Biochemist: Which surface does the binder cover? The target is armadillo repeat-containing protein 6 from Braconidae, possibly just one domain: MISHPDPEKLNRQALKLLSALAANDNVENYIVTRGSCPLIVSVINRFKGSESVVAAGFSCISALTLRSSSNAGVFYDCGAPIVMLDAMKQFPKSHKTLRHACRAIRNMANHGVAVEAEAKAALRDLGLKVELKEPWTGKSIALQN

The starting design is a 90-residue minibinder: EEKKLEKEEKERQKKYNKRVFRAAKEFLKLVKPYNPDVKKEFKDDFKDSSESGPSSGSSSNISVLEIAKKVFDLFMVFLKPEVLDDEDDQ

The two are predicted to dock like this:
């Protein structure tokens, strides 16, 4: 039996590789300068039916926004918050997807991007309880139904 | 004091390189059926780092940035093929 890697698997591994690369500041700057942020959002939208691609994409957004307020702004301008909220609604039982989305939302909120309130509303609508920590105090914030 | 920070930095860099090389190898396995020349393009980057032994270590200092550029260019080829079609709208 001969199988070809489908575009879904290829895109998932590409996003995992980008996430690993992002831990180096020089490499992170290179991939962002080449226009990766809108491309990552586009891949998530194209494969929004795939839990594994979506989770890998949010892991990548999380890694790229951890240390950079500039990158958080670029992802906001690319529509990342809308894509994350849509994916959280589509995969309400996916622990992995929700964890990566919350982590990415937390990173963007730490840089002053106003995504946390929308995330709270979406999680409340889905009946999920997720604890988020305040950016500068470390206190847990429970999202209530 | 400063020697401790230098040792921690070297260890962090080594873990980063290992993680990137592993992820790159997995990605390249998926690309190989669609671009057979990719193995030749990366052959020296991975081969030189495996058996250097007690060398002075000059030729095995491959920049992770250069590997990242090569991998990212492959990423753009396989994730953005529609960009070429936009030029044919004329």
């Amino acid at each position: 039996m001969i199988s070809h890697p489908d575009p879904e698997k290829l895109n998932r591994q590409a996003l995992k590789l980008l996430s690993a690369l992002a831990a180096n500041d020089n490499v992170e700057n290179y991939i962002v300068t080449r226009g990766s942020c809108p491309l990552i959002v586009s891949v998530i939208n194209r494969f929004k039916g795939s839990e594994s691609v979506v989770a890998a994409g949010f892991s990548c957004i999380s890694a790229l926004t951890l240390r950079s307020s500039s990158n958080a702004g670029v992802f906001y301008d690319c529509g990342a918050p809308i894509v994350m909220l849509d994916a959280m609604k589509q995969f309400p039982k996916s622990h992995k997807t929700l964890r990566h989305a919350c982590r990415a939302i937390r990173n963007m909120a730490n840089h002053g991007v106003a995504v946390e309130a929308e995330a709270k509303a979406a999680l409340r609508d889905l009946g999920l309880k997720v604890e988020l920590k305040e950016p500068w105090t470390g206190k847990s914030i429970a999202l209530q139904n | 004091e400063e020697k401790k920070l230098e040792k921690e930095e070297k260890e962090r860099q080594k873990k980063y390189n290992k993680r990137v090389f592993r992820a790159a190898k997995e990605f390249l396995k998926l690309v190989k059926p669609y671009n057979p020349d990719v193995k030749k393009e990366f052959k020296d980057d991975f081969k030189d780092s495996s058996e250097s032994g007690p060398s002075s270590g000059s030729s095995s200092n491959i920049s992770v940035l250069e590997i990242a550029k090569k991998v990212f260019d492959l990423f753009m080829v396989f994730l953005k093929p529609e960009v070429l079609d936009d030029e044919d709208d004329q």

Structural biologist: Its first and third helices cover a largely nonpolar helical face, with target A14, L17, L18 and L21 in the middle and Y30, R34 and L39 alongside. Every structure and outcome here comes from prediction, with nothing measured in an assay.

Biochemist: Each trial mutates the working design, the best binder so far. What do L30V, V64L and K80V do?

Structural biologist: Predicted affinity hardly moves. The shorter V30 still meets target K9, L10 and Q13, while binder L64 and V80 only graze the surface.

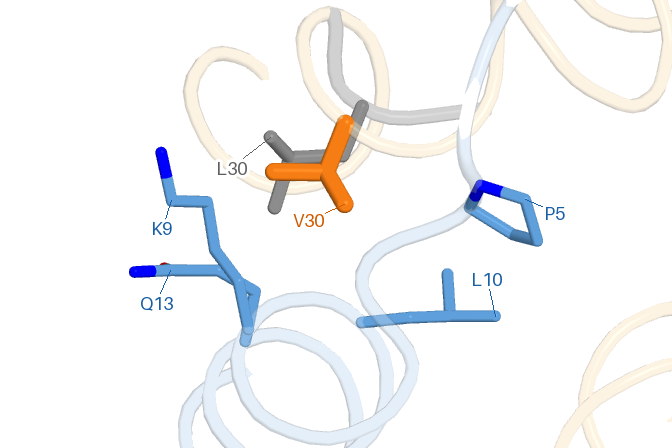
L30V near target K9, L10 and Q13, with the old side chain gray, the new orange and target residues blue. Each close-up shows one of several predicted models, with close polar atoms joined by dashes; some don't hold up in repeat predictions, and the text doesn't count them.

Biochemist: And M76A with F78Y?

Structural biologist: No real change is expected. Alanine gives up methionine's contact with target L39, and either ring at binder position 78 just brushes target L10.

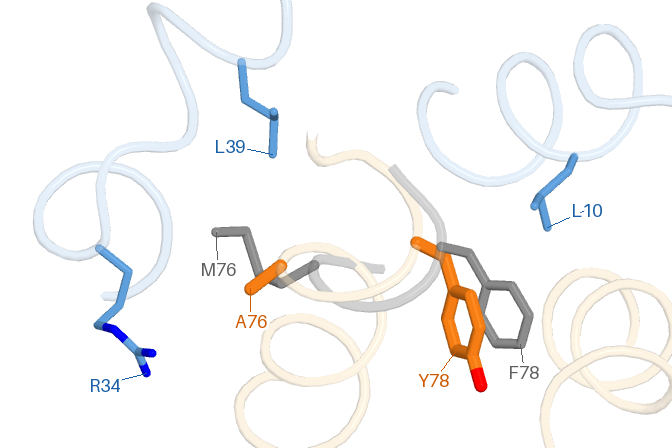
M76A and F78Y with target L10, R34 and L39.

Biochemist: What about F27Y, A68G and F72E?

Structural biologist: Binding is less likely, by the model, which cannot place the binder reliably. Glutamate puts charge where a ring lay against target L18, Y30 and I31, and glycine can loosen a helix, but neither is tested alone.

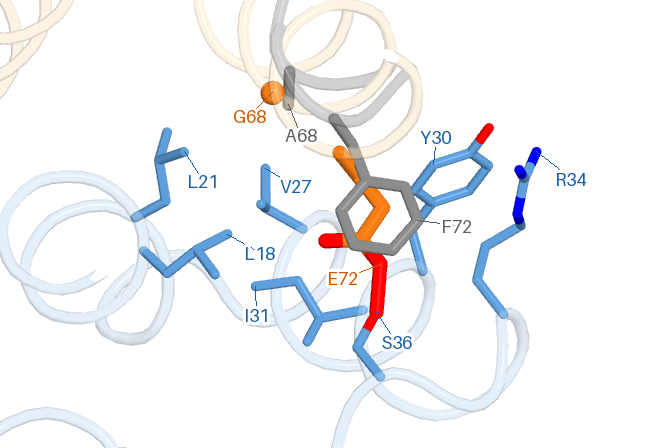
F72E and A68G with target L18, L21, V27, Y30 and I31.

Biochemist: V20T, F72V and L79T?

Structural biologist: Expected affinity holds steady. Binder T20 retains target L21, V72 retains Y30, I31 and R34, and T79 shifts from N11 to V43. The ring at 72 appears dispensable.

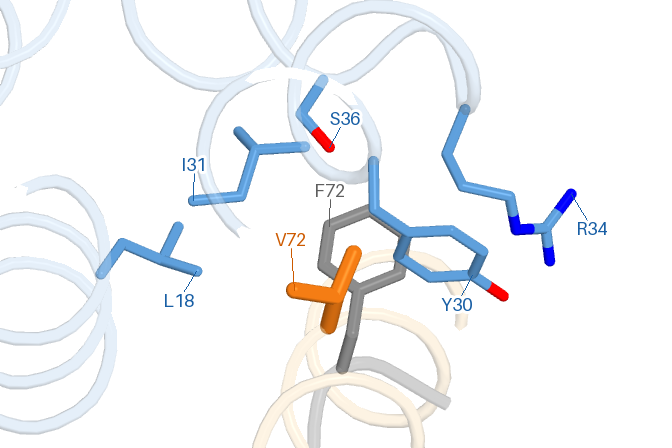
F72V with target Y30, I31 and R34.

Biochemist: How do E26S and D73E fare?

Structural biologist: The model sees little difference. Binder position 26 skims target Q13 either way, and the longer acid at 73 preserves the salt bridge to target R34.

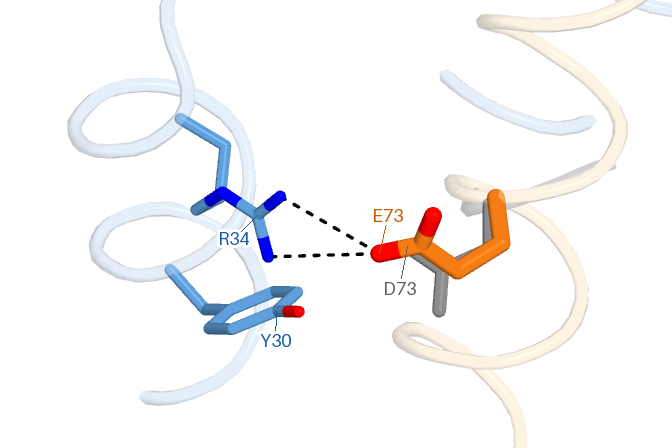
D73E with target Y30 and R34.

Biochemist: F27H with V71I?

Structural biologist: Binding is about as likely, by the model. Histidine, also a flat ring, keeps target L10, Q13 and A14 but loses L17, which binder position 71 still covers.

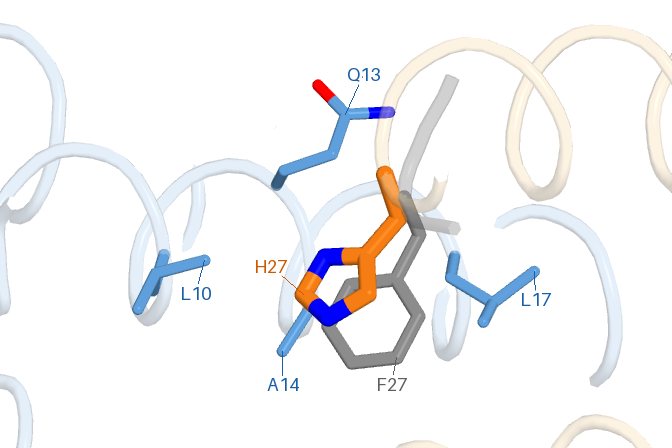
F27H with target L10, Q13, A14 and L17.

Biochemist: Q13R, A68L and F72Y?

Structural biologist: They are expected to reduce affinity, and no dependable complex emerges. Binder Q13 had no stable contact. Leucine may crowd target L21 and V27 where alanine fitted, or tyrosine's hydroxyl may sit poorly near target I31.

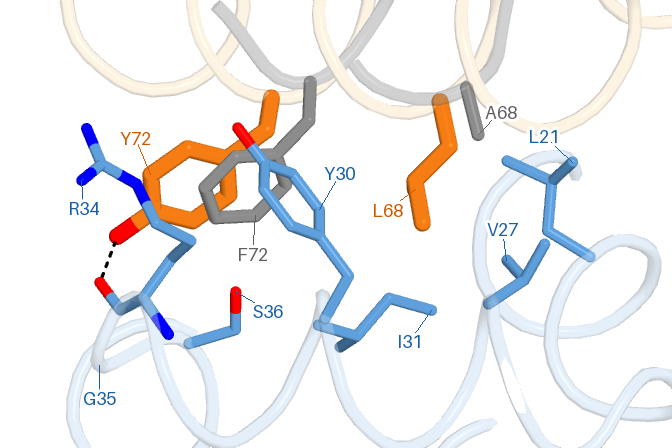
F72Y and A68L with target L21, V27, Y30 and I31.

Biochemist: What happens with Y16K and F72A?

Structural biologist: Predicted affinity falls, and the binder's placement becomes uncertain. Both mutations remove rings: binder Y16 hydrogen-bonded to the backbone of target L21, and F72 covered the patch around target I31. Either loss could matter.

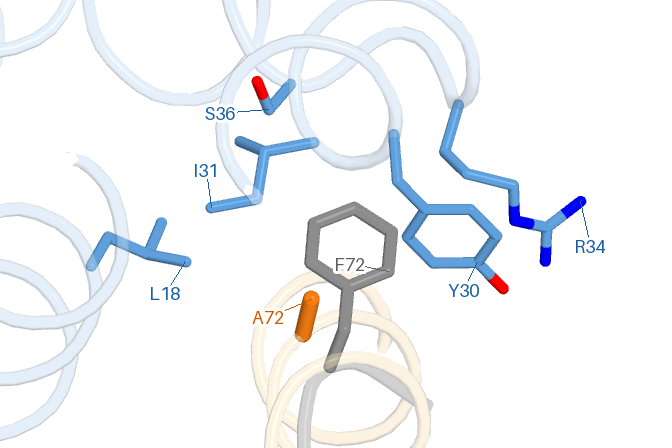
F72A with target L18, Y30 and I31.

Biochemist: And V20N alone?

Structural biologist: The model finds binding less likely and settles on no convincing arrangement. Valine rested against target L21. Since threonine was tolerated, I infer that a compact branched shape suits this spot better than a polar amide.

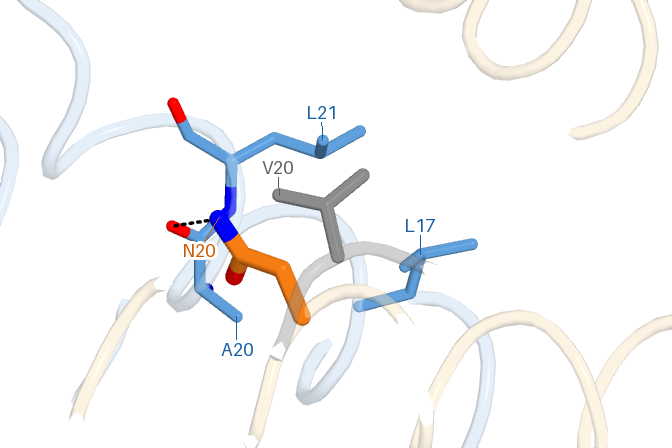
V20N with target L17, A20 and L21.

Biochemist: E26K, K69Y and F72V?

Structural biologist: Together they are expected to enhance affinity, so all three enter the working design. Binder Y69 reaches target V27 as well as Y30, V72 retains Y30, I31 and R34, and K26 only brushes Q13. Tyrosine's broader surface may help, though no trial isolates it.

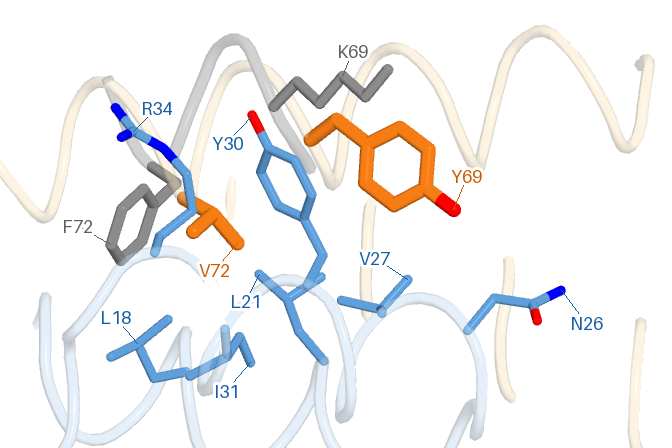
F72V and K69Y with target V27, Y30, I31 and R34.

Biochemist: Y16N, F27H and E82S?

Structural biologist: Predicted affinity stays level. Binder N16 hydrogen-bonds to target N24 and the A23 backbone, H27 does so to target Q13, and S82 stays clear. The polar bonds may offset lost nonpolar contact with target L21, L10 and A14.

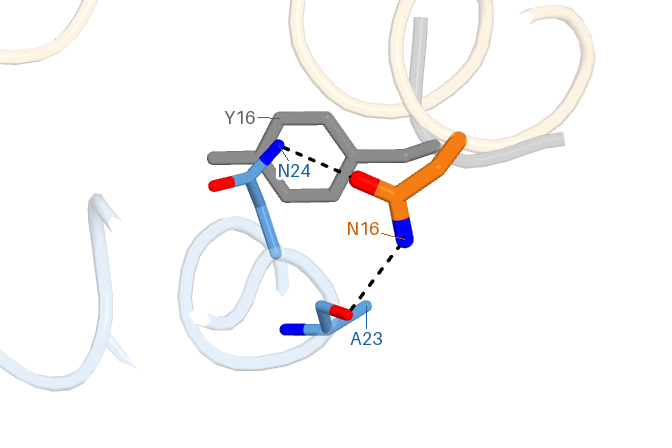
Y16N with target A23 and N24, the old binder overlaid on the new pose.

Biochemist: What does F75V do?

Structural biologist: It is expected to enhance affinity greatly, and joins the working design. The ring contacted target A14, L15 and L18; valine contacts A14, L17 and L18. Binder V20 also gains target A20, A24 gains L17, and the binder's A23 backbone hydrogen-bonds to target Q13. Removing bulk plausibly lets the first helix settle better.

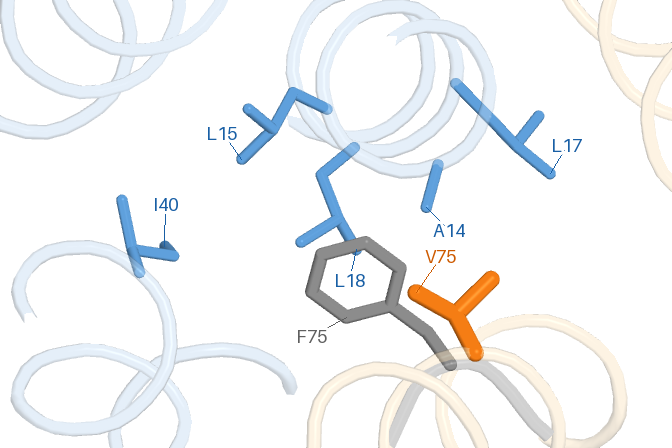
F75V with target A14, L15, L17 and L18.

Biochemist: L30V with D73L?

Structural biologist: The prediction is essentially unchanged. Binder V30 loses target Q13. Leucine at 73 forfeits the hydrogen bond to target Y30 and the salt bridge to R34 but still touches both, suggesting the charge is optional.

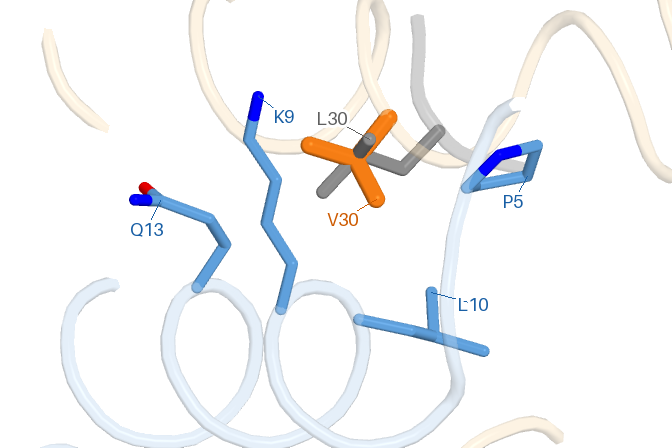
L30V with target K9, L10 and Q13.

Biochemist: V20I, A23P and F27N?

Structural biologist: Binding is far less likely, by the model, with no trustworthy complex. Proline could kink the first helix over target L17, asparagine removes the ring covering target L10 and A14, and isoleucine adds bulk by target L21. Their shares cannot be separated.

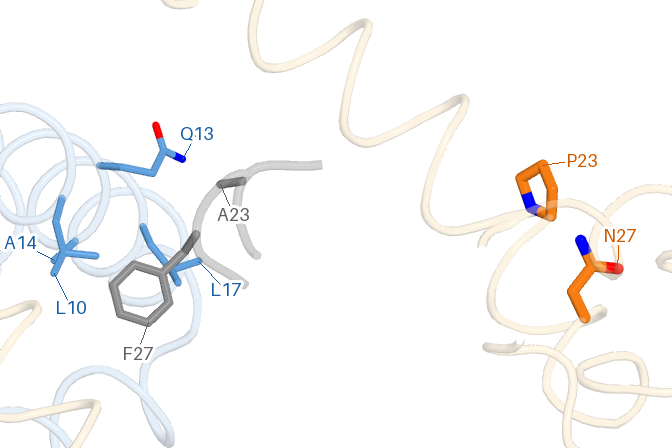
F27N and A23P, overlaid on the earlier design's pose, with target L10, Q13, A14 and L17.

Biochemist: A23L and E82D?

Structural biologist: Expected affinity rises, and the working design takes both. Binder position 23 loses its backbone bond to target Q13 but offers target L17 a larger nonpolar side chain. Position 82 has no lasting contact, so leucine is the likelier cause, though that is unproven.

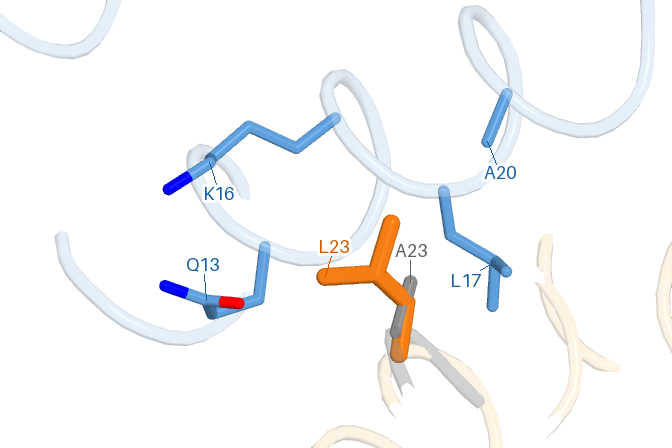
A23L with target Q13 and L17.

Biochemist: F27L and V83K?

Structural biologist: This pair is expected to reduce affinity. Leucine only skims target L10, Q13, A14 and L17, where phenylalanine sat snugly. Binder position 83 stays off the target, which points toward the missing ring.

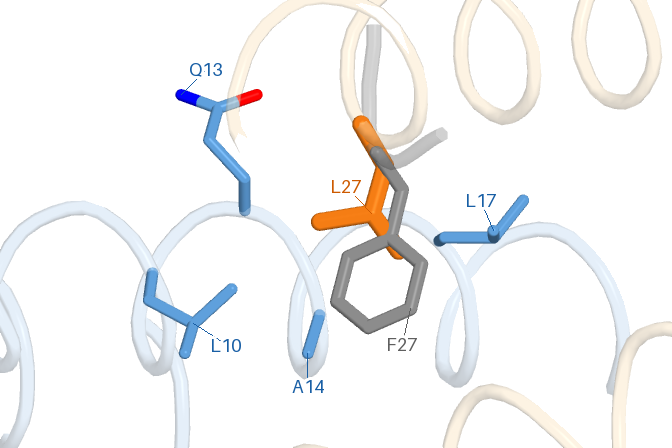
F27L with target L10, Q13, A14 and L17.

Biochemist: L23H, F27L and P33G?

Structural biologist: The model rates binding less likely. Binder H23 adds hydrogen bonds to target Q13, but L27 loses target L10 and L17, and G33 merely grazes the target's N-terminus. The new bonds apparently cannot compensate.

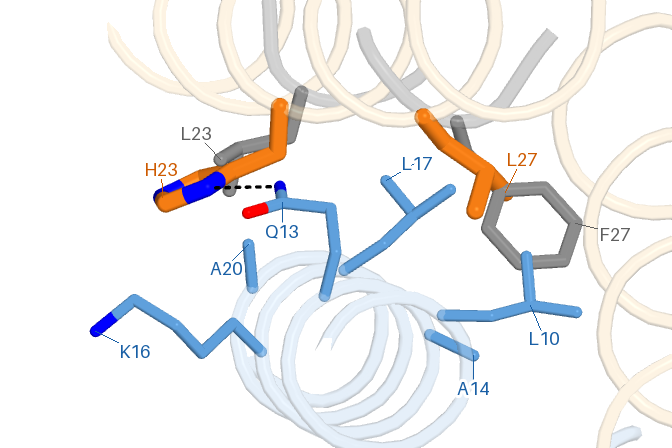
F27L and L23H with target L10, Q13, K16 and L17.

Biochemist: M76I by itself?

Structural biologist: It leaves predicted affinity much the same. Isoleucine keeps target R34 and loses G35, S36 and L39. New contacts from binder P33 and Y34 around target P5 may balance that.

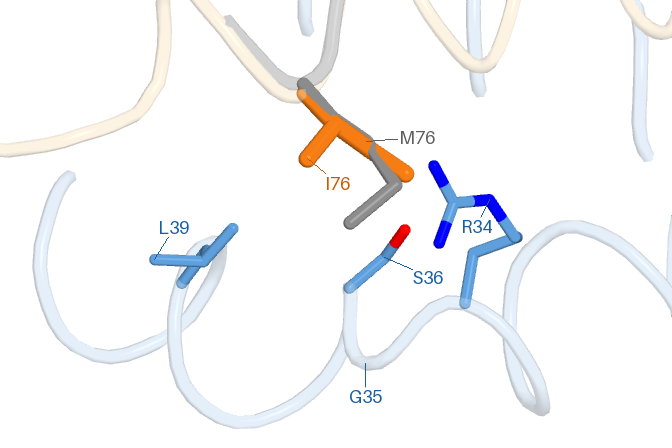
M76I with target R34, G35, S36 and L39.

Biochemist: And F27L, P33G and M76I together?

Structural biologist: They are expected to reduce affinity. Binder L27 holds only target A14, G33 has no stable contact, and I76 meets target R34 and L39. M76I alone was neutral, and every F27L variant has declined, again implicating the lost ring.

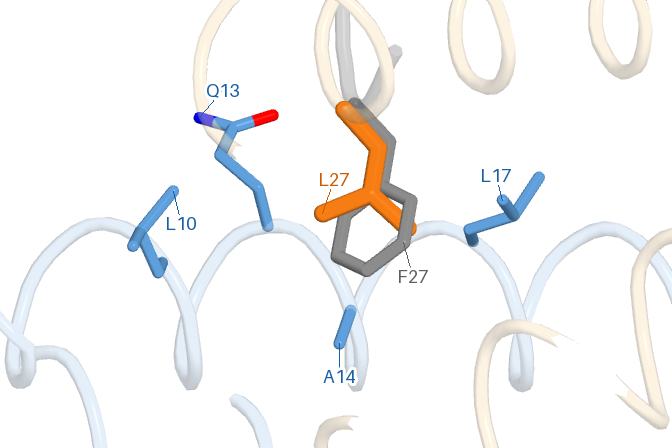
F27L with target L10, Q13, A14 and L17.

Biochemist: Which design is best overall?

Structural biologist: The one carrying A23L, E26K, K69Y, F72V, F75V and E82D. It has a confidently modelled interface and is predicted to be far more likely to bind than the start: EEKKLEKEEKERQKKYNKRVFRLAKKFLKLVKPYNPDVKKEFKDDFKDSSESGPSSGSSSNISVLEIAYKVVDLVMVFLKPDVLDDEDDQ

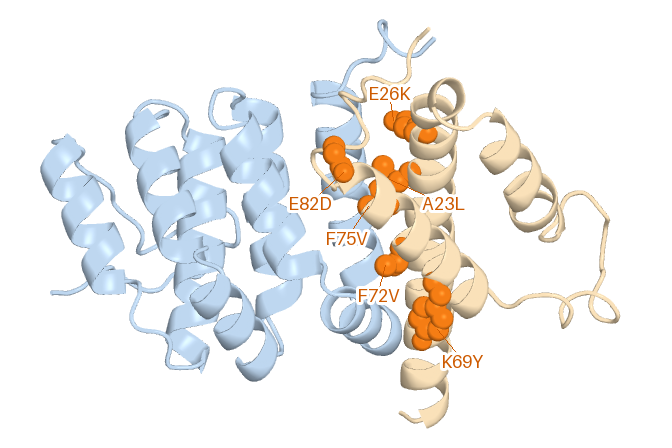
The final complex, target pale blue and binder pale orange, with side chains that differ from the start as orange spheres.

Biochemist: So what does this target want from a binder?

Structural biologist: The predictions favor well-fitted nonpolar side chains across its leucine-rich face. The clearest preference is valine over phenylalanine at binder position 75, against target A14, L17 and L18. They also favor a flat ring at 27, phenylalanine or histidine, beside target Q13, and a compact branched residue at 20 against target L21. With less certainty, they support leucine at 23 over target L17, and tyrosine at 69 with valine at 72 around target Y30. Binder positions 30, 73 and 76 are more forgiving.

They argue against asparagine at 20 and, from combined mutations, leucine at 27. Proline at 23, replacing the alanine at 68, and glutamate, tyrosine or alanine at 72 are also suspect, though each appears only alongside other changes.